# Editing a nanobody against a TIGR03067 domain protein

The target is a TIGR03067 domain-containing protein from Bacteroidota, and the sequence used here may be just one domain of it. Its binding site spans several strands, the loops between them and a short stretch of helix, mixing hydrophobic patches with acidic side chains.

Target sequence: MKLLTFIAFLTISLNGQLPISTKVQQQLDGTWLPIRQEINGEQIPDKFLSIQKLILSGNDFSMTAESTDKGKFDYEERKMDIYVKEGANAGKHFTAIYKLENDLLTICYNLGGDSYPEAFDTSNQPLFFMSVFKRSTE

Starting nanobody (VHH) sequence: EVQLVESGGGLVQAGGSLRLFCAASGFTISRDSFAWLRQAPGKRREWVALITSSGIPLYADSVKDRFTISRDNAKNTVSLQMNSLKPEDTAIYFCARMQNMIPTLWGQGTQVTVSS

This is the structural model for those sequences.
């Protein structure tokens, strides 16, 4: 009997959260190809990008370069946490910030997993890695 | 212990050649990719070449057609043949183990000096 009163108050709060989460998840799903990468402020040559592909599906990721890493990622509006479960980097946790602008996905990683980057900049940060991805039409 | 050790550096005249070696110990290289990077005095470290575990080479534009990266899994080594050397190739050259594009192990470097 008193449980019904609490349900009425909860429905308003839950409705405000679900649409935002769903929209972000749908916007990130897909196959992503890197167009720019840098580590510690040094740009990776474009020819090194050609072997790479990122696939996002829900909270699952697959990152292929020489080999394939797979795992889970959690995200909120600006922050991302990447947990590698399979592949050469299995057991590692990366913290990151991300943005999606004009179908370009930018992820700036801290490969140390101990703090989130404060900007999309890897300068003077030996463990910071940034990748700008375009969505694959394939 | 797991390590990479570079060798083969030295002084060479412009137009000359050098071959660098990267010897791995404590692990077998057959499943890993490897990169050569270089750092000139007062400059940031830059990418030179990468070789995949299957032997596919990739090069920075500045060294393409002059440098050749190769691997010898039986000898547990990676090498960099450097031809037509220029003074701007003067740097400390580093070997790195790459695991899915993440550098996971570094050598201490070998000096290459190209005189005019």
């Amino acid at each position: 009997m008193k449980l019904l009163t609490f349900i009425a108050f909860l429905t308003i709060s839950l409705n405000g959260q679900l649409p935002i989460s769903t929209k972000v998840q749908q916007q990130l799903d897909g196959t992503w190809l890197p167009i720019r990468q840098e580590i510690n402020g040094e740009q990776i040559p474009d020819k090194f990008l050609s072997i790479q592909k990122l696939i996002l599906s829900g909270n699952d990721f697959s990152m292929t370069a020489e080999s394939t890493d797979k795992g889970k990622f959690d995200y909120e509006e600006r922050k991302m946490d990447i947990y590698v479960k399979e592949g050469a980097n299995a057991g590692k946790h990366f913290t990151a910030i991300y943005k999606l602008e004009n179908d370009l996905l930018t992820i700036c990683y801290n490969l140390g997993g101990d703090s989130y980057p404060e900007a999309f900049d890897t300068s003077n940060q030996p463990l910071f890695f940034m990748s700008v991805f375009k969505r694959s039409t394939e | 212990e797991v390590q990479l050790v570079e060798s083969g550096g030295g002084l060479v005249q412009a137009g000359g050649s050098l071959r660098l070696f990267c010897a791995a110990s404590g692990f077998t290289i057959s499943r890993d990719s490897f990169a050569w990077l270089r750092q000139a005095p007062g400059k940031r470290r830059e990418w030179v070449a990468l070789i995949t575990s299957s032997g596919i080479p990739l090069y920075a534009d500045s060294v393409k057609d002059r440098f050749t990266i190769s691997r010898d899994n039986a000898k547990n080594t990676v090498s960099l043949q450097m031809n037509s050397l220029k003074p701007e190739d003067t740097a400390i050259y580093f070997c790195a183990r790459m695991q899915n594009m993440i550098p996971t192990l570094w050598g201490q470097g070998t000096q290459v000096t190209v005189s005019s």

Residues are numbered sequentially along each chain, not by an antibody numbering scheme. All structures and outcomes here are computed, and none has been tested in the laboratory.

In the starting model, the nanobody's CDR1 and CDR2 meet target E66, while framework W47 and CDR2 residues L50 and L58 surround target F48. CDR3 reaches across to target D69, N89, F94 and L111. Each design makes one edit to the template, meaning the best design so far, and is compared with it. Edits always refer to nanobody residues.

## The three CDRs, around target E66 and F94

S33Y, in CDR1, ranks worse than the starting template. The serine sits against target E66 and donates a hydrogen bond to it. Tyrosine also has a hydroxyl, but carries it at the end of a large ring that may not fit here. The model cannot place this design with confidence, so crowding is only an inference.

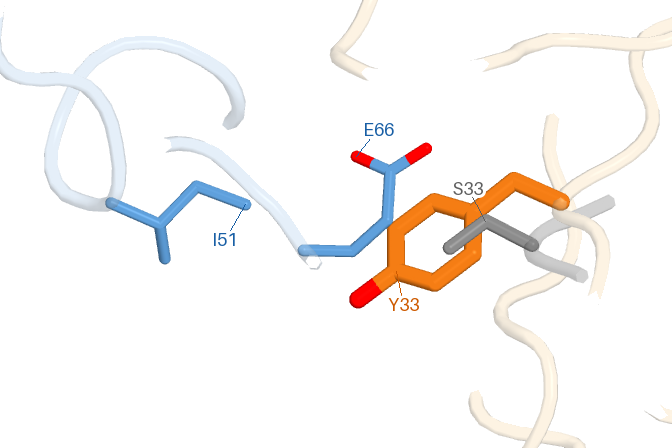
The S33Y edit near target I51 and E66, with the old side chain in gray, the new one in orange and target residues in blue. Dashes in these pictures mark polar contacts in a single prediction; only those that persist from model to model count as bonds in the text.

I102E, in CDR3, underperforms in silico by a wide margin. The isoleucine rests on target F94 and L111, both hydrophobic. The edited design has no reliable placement, but burying a carboxylate against those residues would plausibly cost it its water and offer little in return.

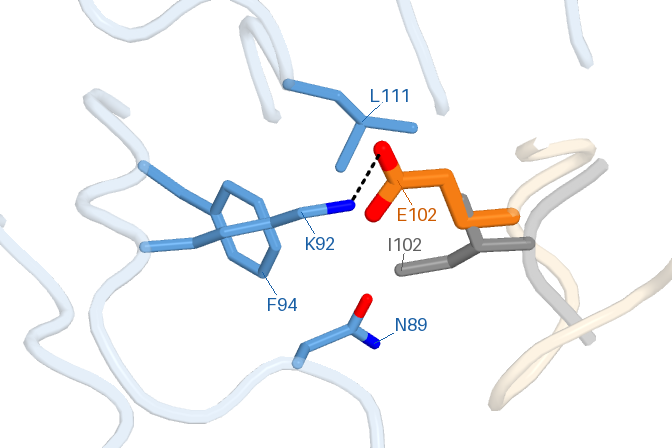
The I102E edit with target N89, K92, F94 and L111.

S53F, in CDR2, is predicted to bind more tightly. The serine's link to target E66 is a hydrogen bond from its backbone, with no contribution from its hydroxyl. Phenylalanine instead lies against E66, and the surface covered by its ring may be worth more than that bond. The design with F53 becomes the template.

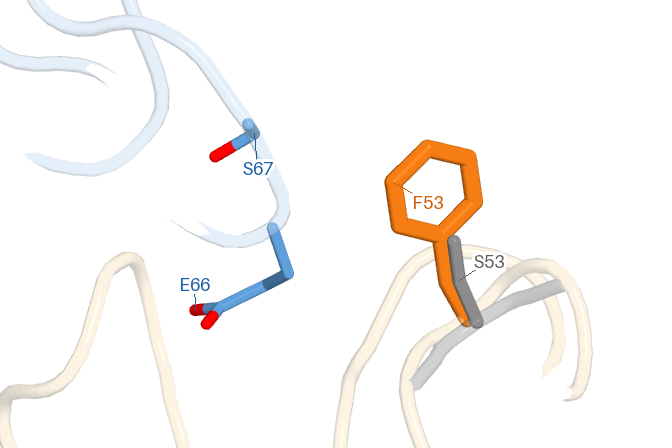
The S53F edit beside target E66 and S67.

S33G has a negative predicted effect. In this template the serine leans on target E66, whereas glycine makes no lasting contact. Nanobody S54 and the backbone of F53 gain hydrogen bonds to E66, and P103 reaches target L111, but nanobody N100 loses a bond to target S67. Since tyrosine also falls short, position 33 seems to suit a side chain that is small but present.

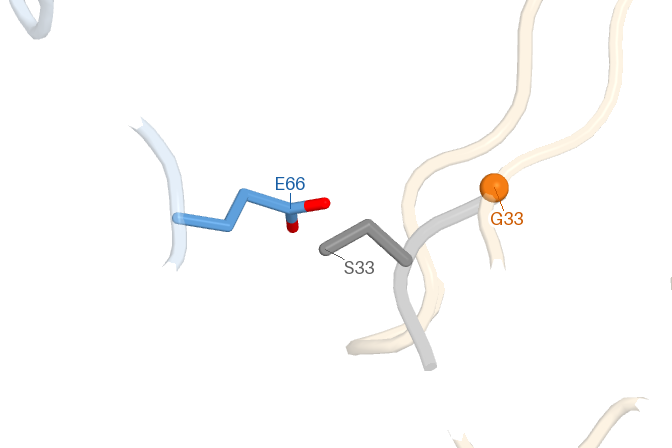
The S33G edit beside target E66.

M98L, in CDR3, gives a poorer predicted binder. The methionine only grazes target E66, and leucine has no consistent contact with the target. Nanobody Q99 and N100 gain hydrogen bonds, while S33 loses touch with target E66 and M101 with target Q52. The effect may be indirect, with the branched side chain changing how the loop sits.

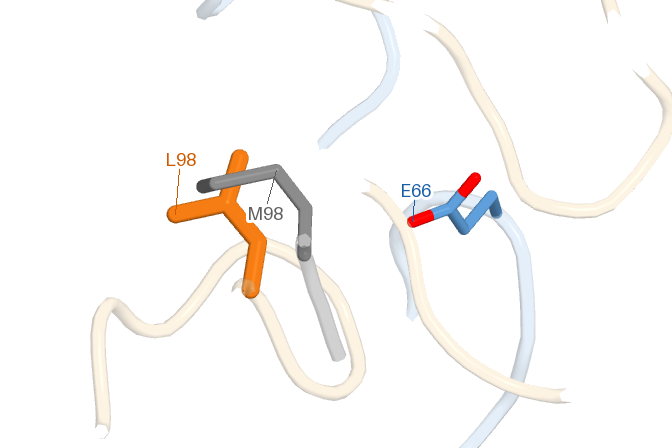
The M98L edit near target E66.

## CDR2 and the helix bearing target K47 and F48

L50V ranks far worse. Both leucine and valine touch the ring of target F48. Elsewhere, nanobody S33 comes away from target E66 and N100 settles against target S67. These small changes do not explain so large a drop, although the shorter valine may fill the space beside the ring less well.

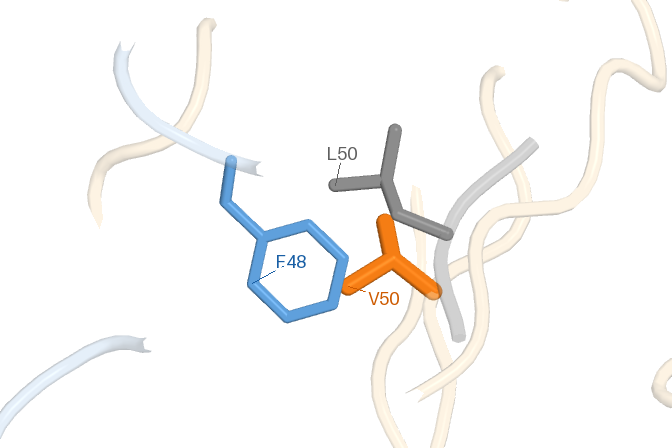
The L50V edit with target F48.

L50I is predicted to bind more weakly. Isoleucine has the same atoms as leucine, yet it fails to keep hold of target F48, and the nanobody shifts on the target. Nanobody T52 now meets F48 and I56 meets target K47, but W47 leaves target I44 and P45, and S33 leaves target E66. Nanobody D61 also ends up near the like charge of target E42. Valine and isoleucine both branch right next to the backbone, which suggests that position 50 needs leucine's shape as well as its hydrophobicity.

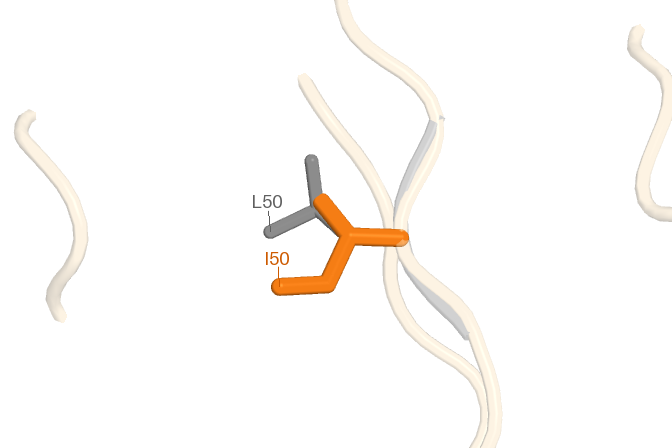
The L50I edit, with the old binder laid onto the new pose and no target residue close enough to be drawn.

L58E ranks about the same as the template. The leucine contacts target F48, and glutamate keeps that contact while also lying along target K47 and forming a salt bridge with it. Nanobody Q99 and N100 gain contacts, but S33 and T52 lose target E66, and M101 loses target Q52. The gains and losses may simply cancel, and the template keeps L58.

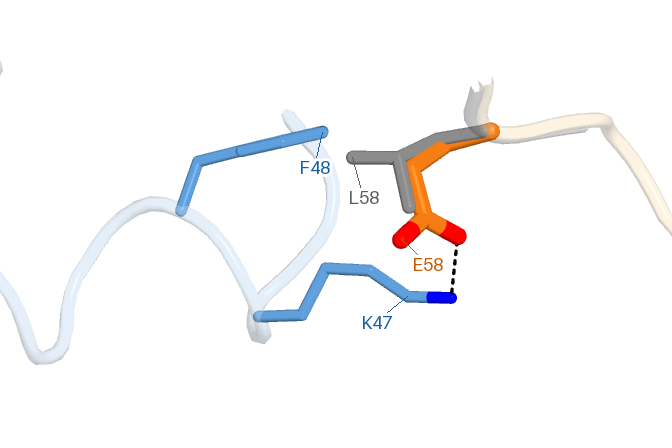
The L58E edit with target K47 and F48, the old binder laid onto the new pose.

L58I underperforms in silico. Like glutamate, isoleucine touches target K47 as well as F48, so lost contacts do not account for the result. Leucine and glutamate are both unbranched at the first side-chain carbon, and branching there may be awkward at this position too.

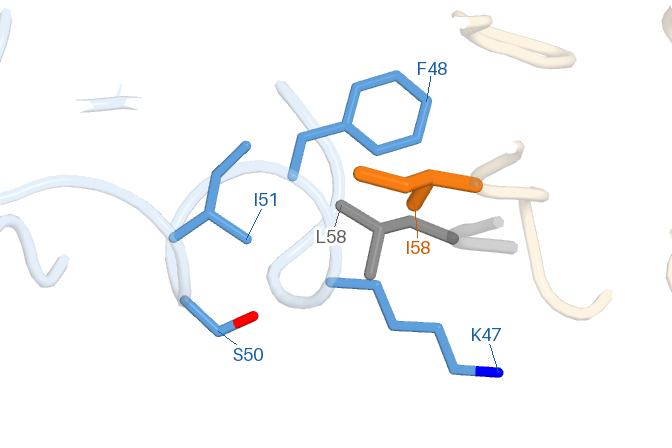
The L58I edit with target K47, F48, S50 and I51.

## CDR3 and the neighboring loops, from target M63 to N89

Q99K, in CDR3, outperforms the template in silico. Glutamine and lysine both rest against target A88 and hydrogen-bond to target N89 through their backbone. No salt bridge appears, and the unchanged contacts leave the gain unexplained. K99 joins F53 in the template.

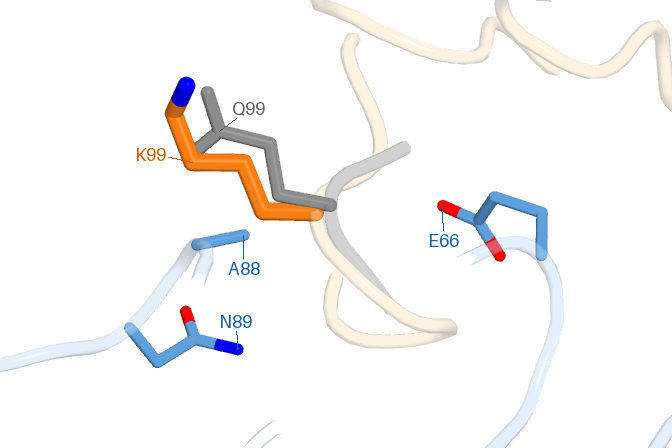
The Q99K edit with target E66, A88 and N89.

T52R, in CDR2, has a strongly negative predicted effect. Threonine lies against target E66, and arginine does the same without forming the salt bridge that their charges might suggest. Nanobody N100 and P103 each gain a contact, but S33 parts from target E66, L58 from target I51 and A60 from target P45. The long side chain probably disturbs the fit of its neighbors.

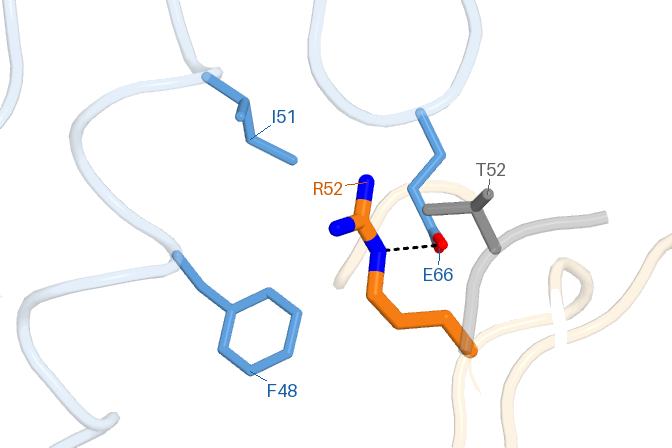
The T52R edit with target F48, I51 and E66.

K99W gives a much poorer predicted binder. Tryptophan keeps the lysine's contact with target A88 and its backbone bond to target N89, and spreads its rings over N89 and K92 of the target. Farther away, nanobody M101 loses target I44 and A60 loses target P45. Making room for so large a side chain may loosen the hydrophobic part of the interface.

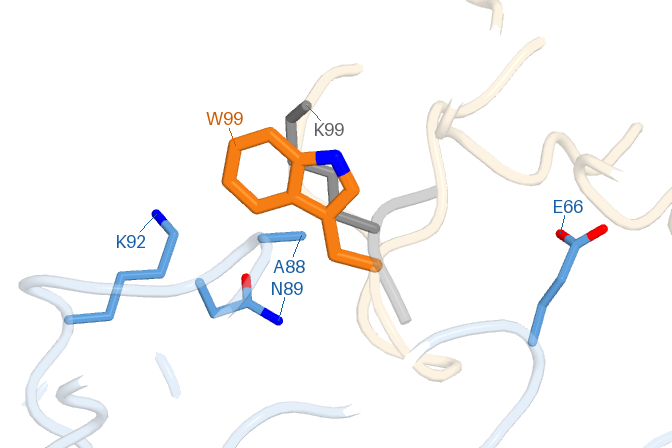
The K99W edit with target E66, A88, N89 and K92.

N100R, in CDR3, ranks far worse. The asparagine is the hub of a polar network: it hydrogen-bonds to the backbone of target M63, A65 and S67, to the side chains of target S67 and D69, and through its own backbone to target E66. Arginine keeps the E66 bond, touches M63 and D69 and forms a salt bridge with D69, but gives up the bonds to the target's backbone. Nanobody W47, K99 and I102 also lose their links to target I39, N89 and F94, respectively. One charge pair appears to be a poor trade for a compact amide that both donates and accepts hydrogen bonds.

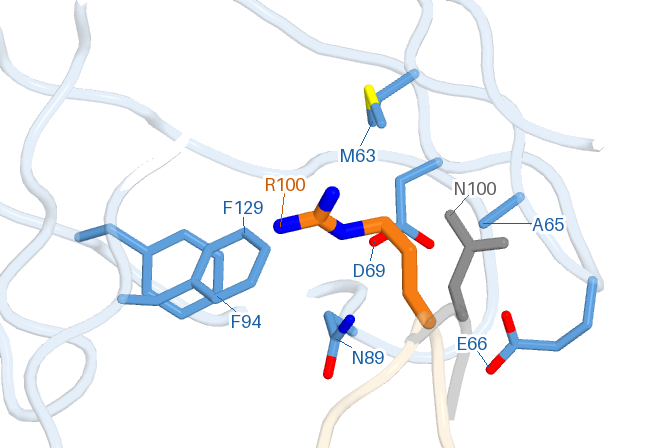
The N100R edit with target M63, A65, E66, D69, N89, F94 and F129.

S33K, in CDR1, is predicted to bind far more weakly. The serine touches target E66 and hydrogen-bonds to it, and with lysine the model finds no dependable arrangement of the complex. As with tyrosine, lack of room is a likely cause, even though lysine's charge complements E66.

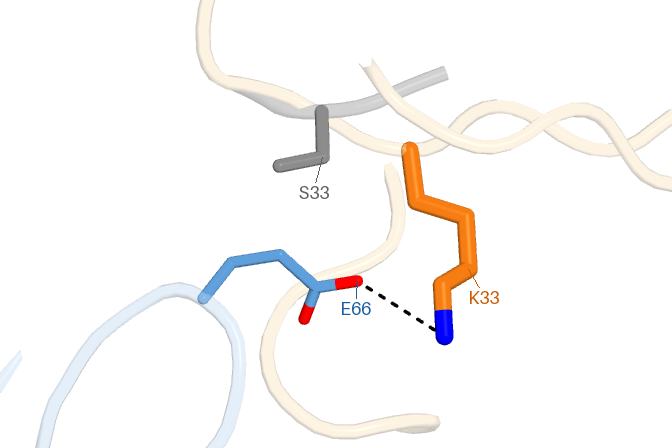
The S33K edit beside target E66.

N100S underperforms heavily in silico. Of the asparagine's network, serine retains only the backbone bond to target E66 and a hydrogen bond to target D69. The bonds to target M63, A65 and S67 disappear. Both a longer and a shorter polar residue lose these bonds, so the reach and geometry of the amide seem to be what matter.

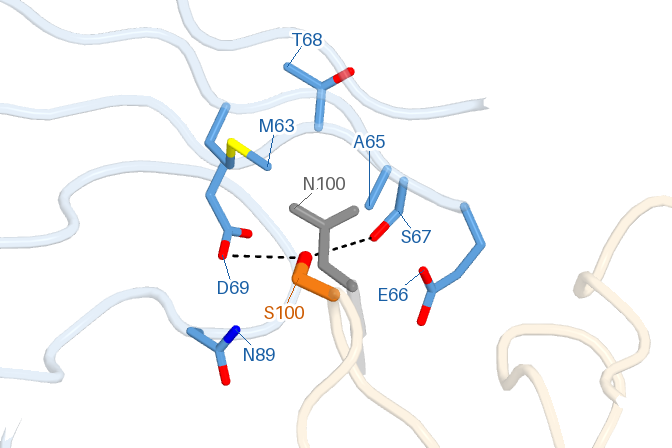
The N100S edit with target M63, A65, E66, S67, T68, D69 and N89.

K99H is a better predicted binder than the template. Like lysine, histidine sits against target A88 and keeps the backbone bond to target N89, and nanobody M101 now reaches target F129. Its compact ring may help seat the loop without the bulk of tryptophan, though the contacts at position 99 itself do not distinguish it from lysine or glutamine. H99 is carried forward.

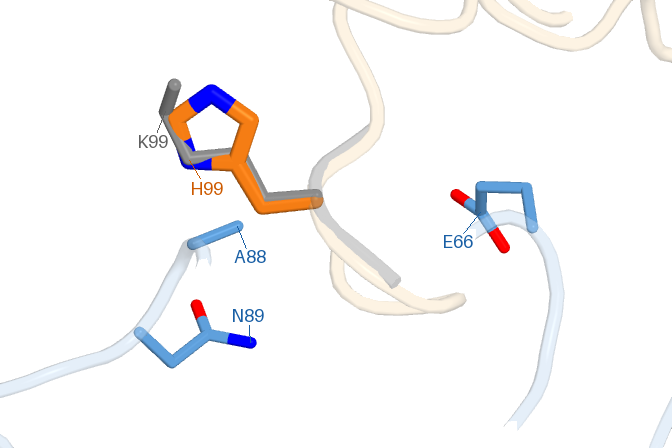
The K99H edit with target E66, A88 and N89.

## The whole interface

The best design carries S53F and Q99H, the latter reached by way of lysine. It ranks far better than the starting nanobody, and its interface is predicted with confidence. In this model, nanobody F53 lies against target S67.

Final nanobody sequence: EVQLVESGGGLVQAGGSLRLFCAASGFTISRDSFAWLRQAPGKRREWVALITFSGIPLYADSVKDRFTISRDNAKNTVSLQMNSLKPEDTAIYFCARMHNMIPTLWGQGTQVTVSS

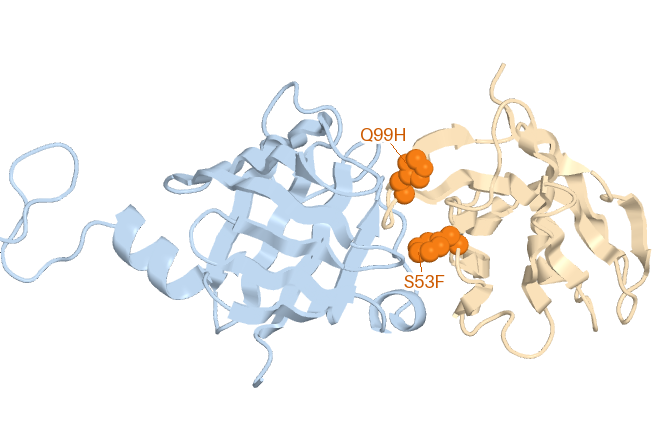
The final complex, with the target in pale blue, the nanobody in pale orange and the side chains that differ from the start as orange spheres.

The predictions favor a binder that covers this target's hydrophobic patches and anchors CDR3 through hydrogen bonds. That anchor is asparagine at nanobody position 100, bonding to the target between M63 and D69. Beside it, hydrophobic I102 suits target F94 and L111. Around target F48, leucine is favored at nanobody position 50, while position 58 accepts leucine or glutamate. Nanobody W47, M101 and P103 complete the cover over target I39, I44, P45, F48 and F129, though no edit tests them.

Near target E66, the predictions favor the small polar S33 and T52, methionine over leucine at position 98, and an aromatic ring at position 53. Against target A88 and N89, histidine is the best residue tried at position 99, followed by lysine.

They disfavor large side chains at nanobody positions 33 and 52, glycine at 33, tryptophan at 99, glutamate at 102, and branching next to the backbone at 50 or 58. They also advise against adding charge just because an opposite charge lies nearby: neither salt bridge formed by an edited side chain brings a predicted gain.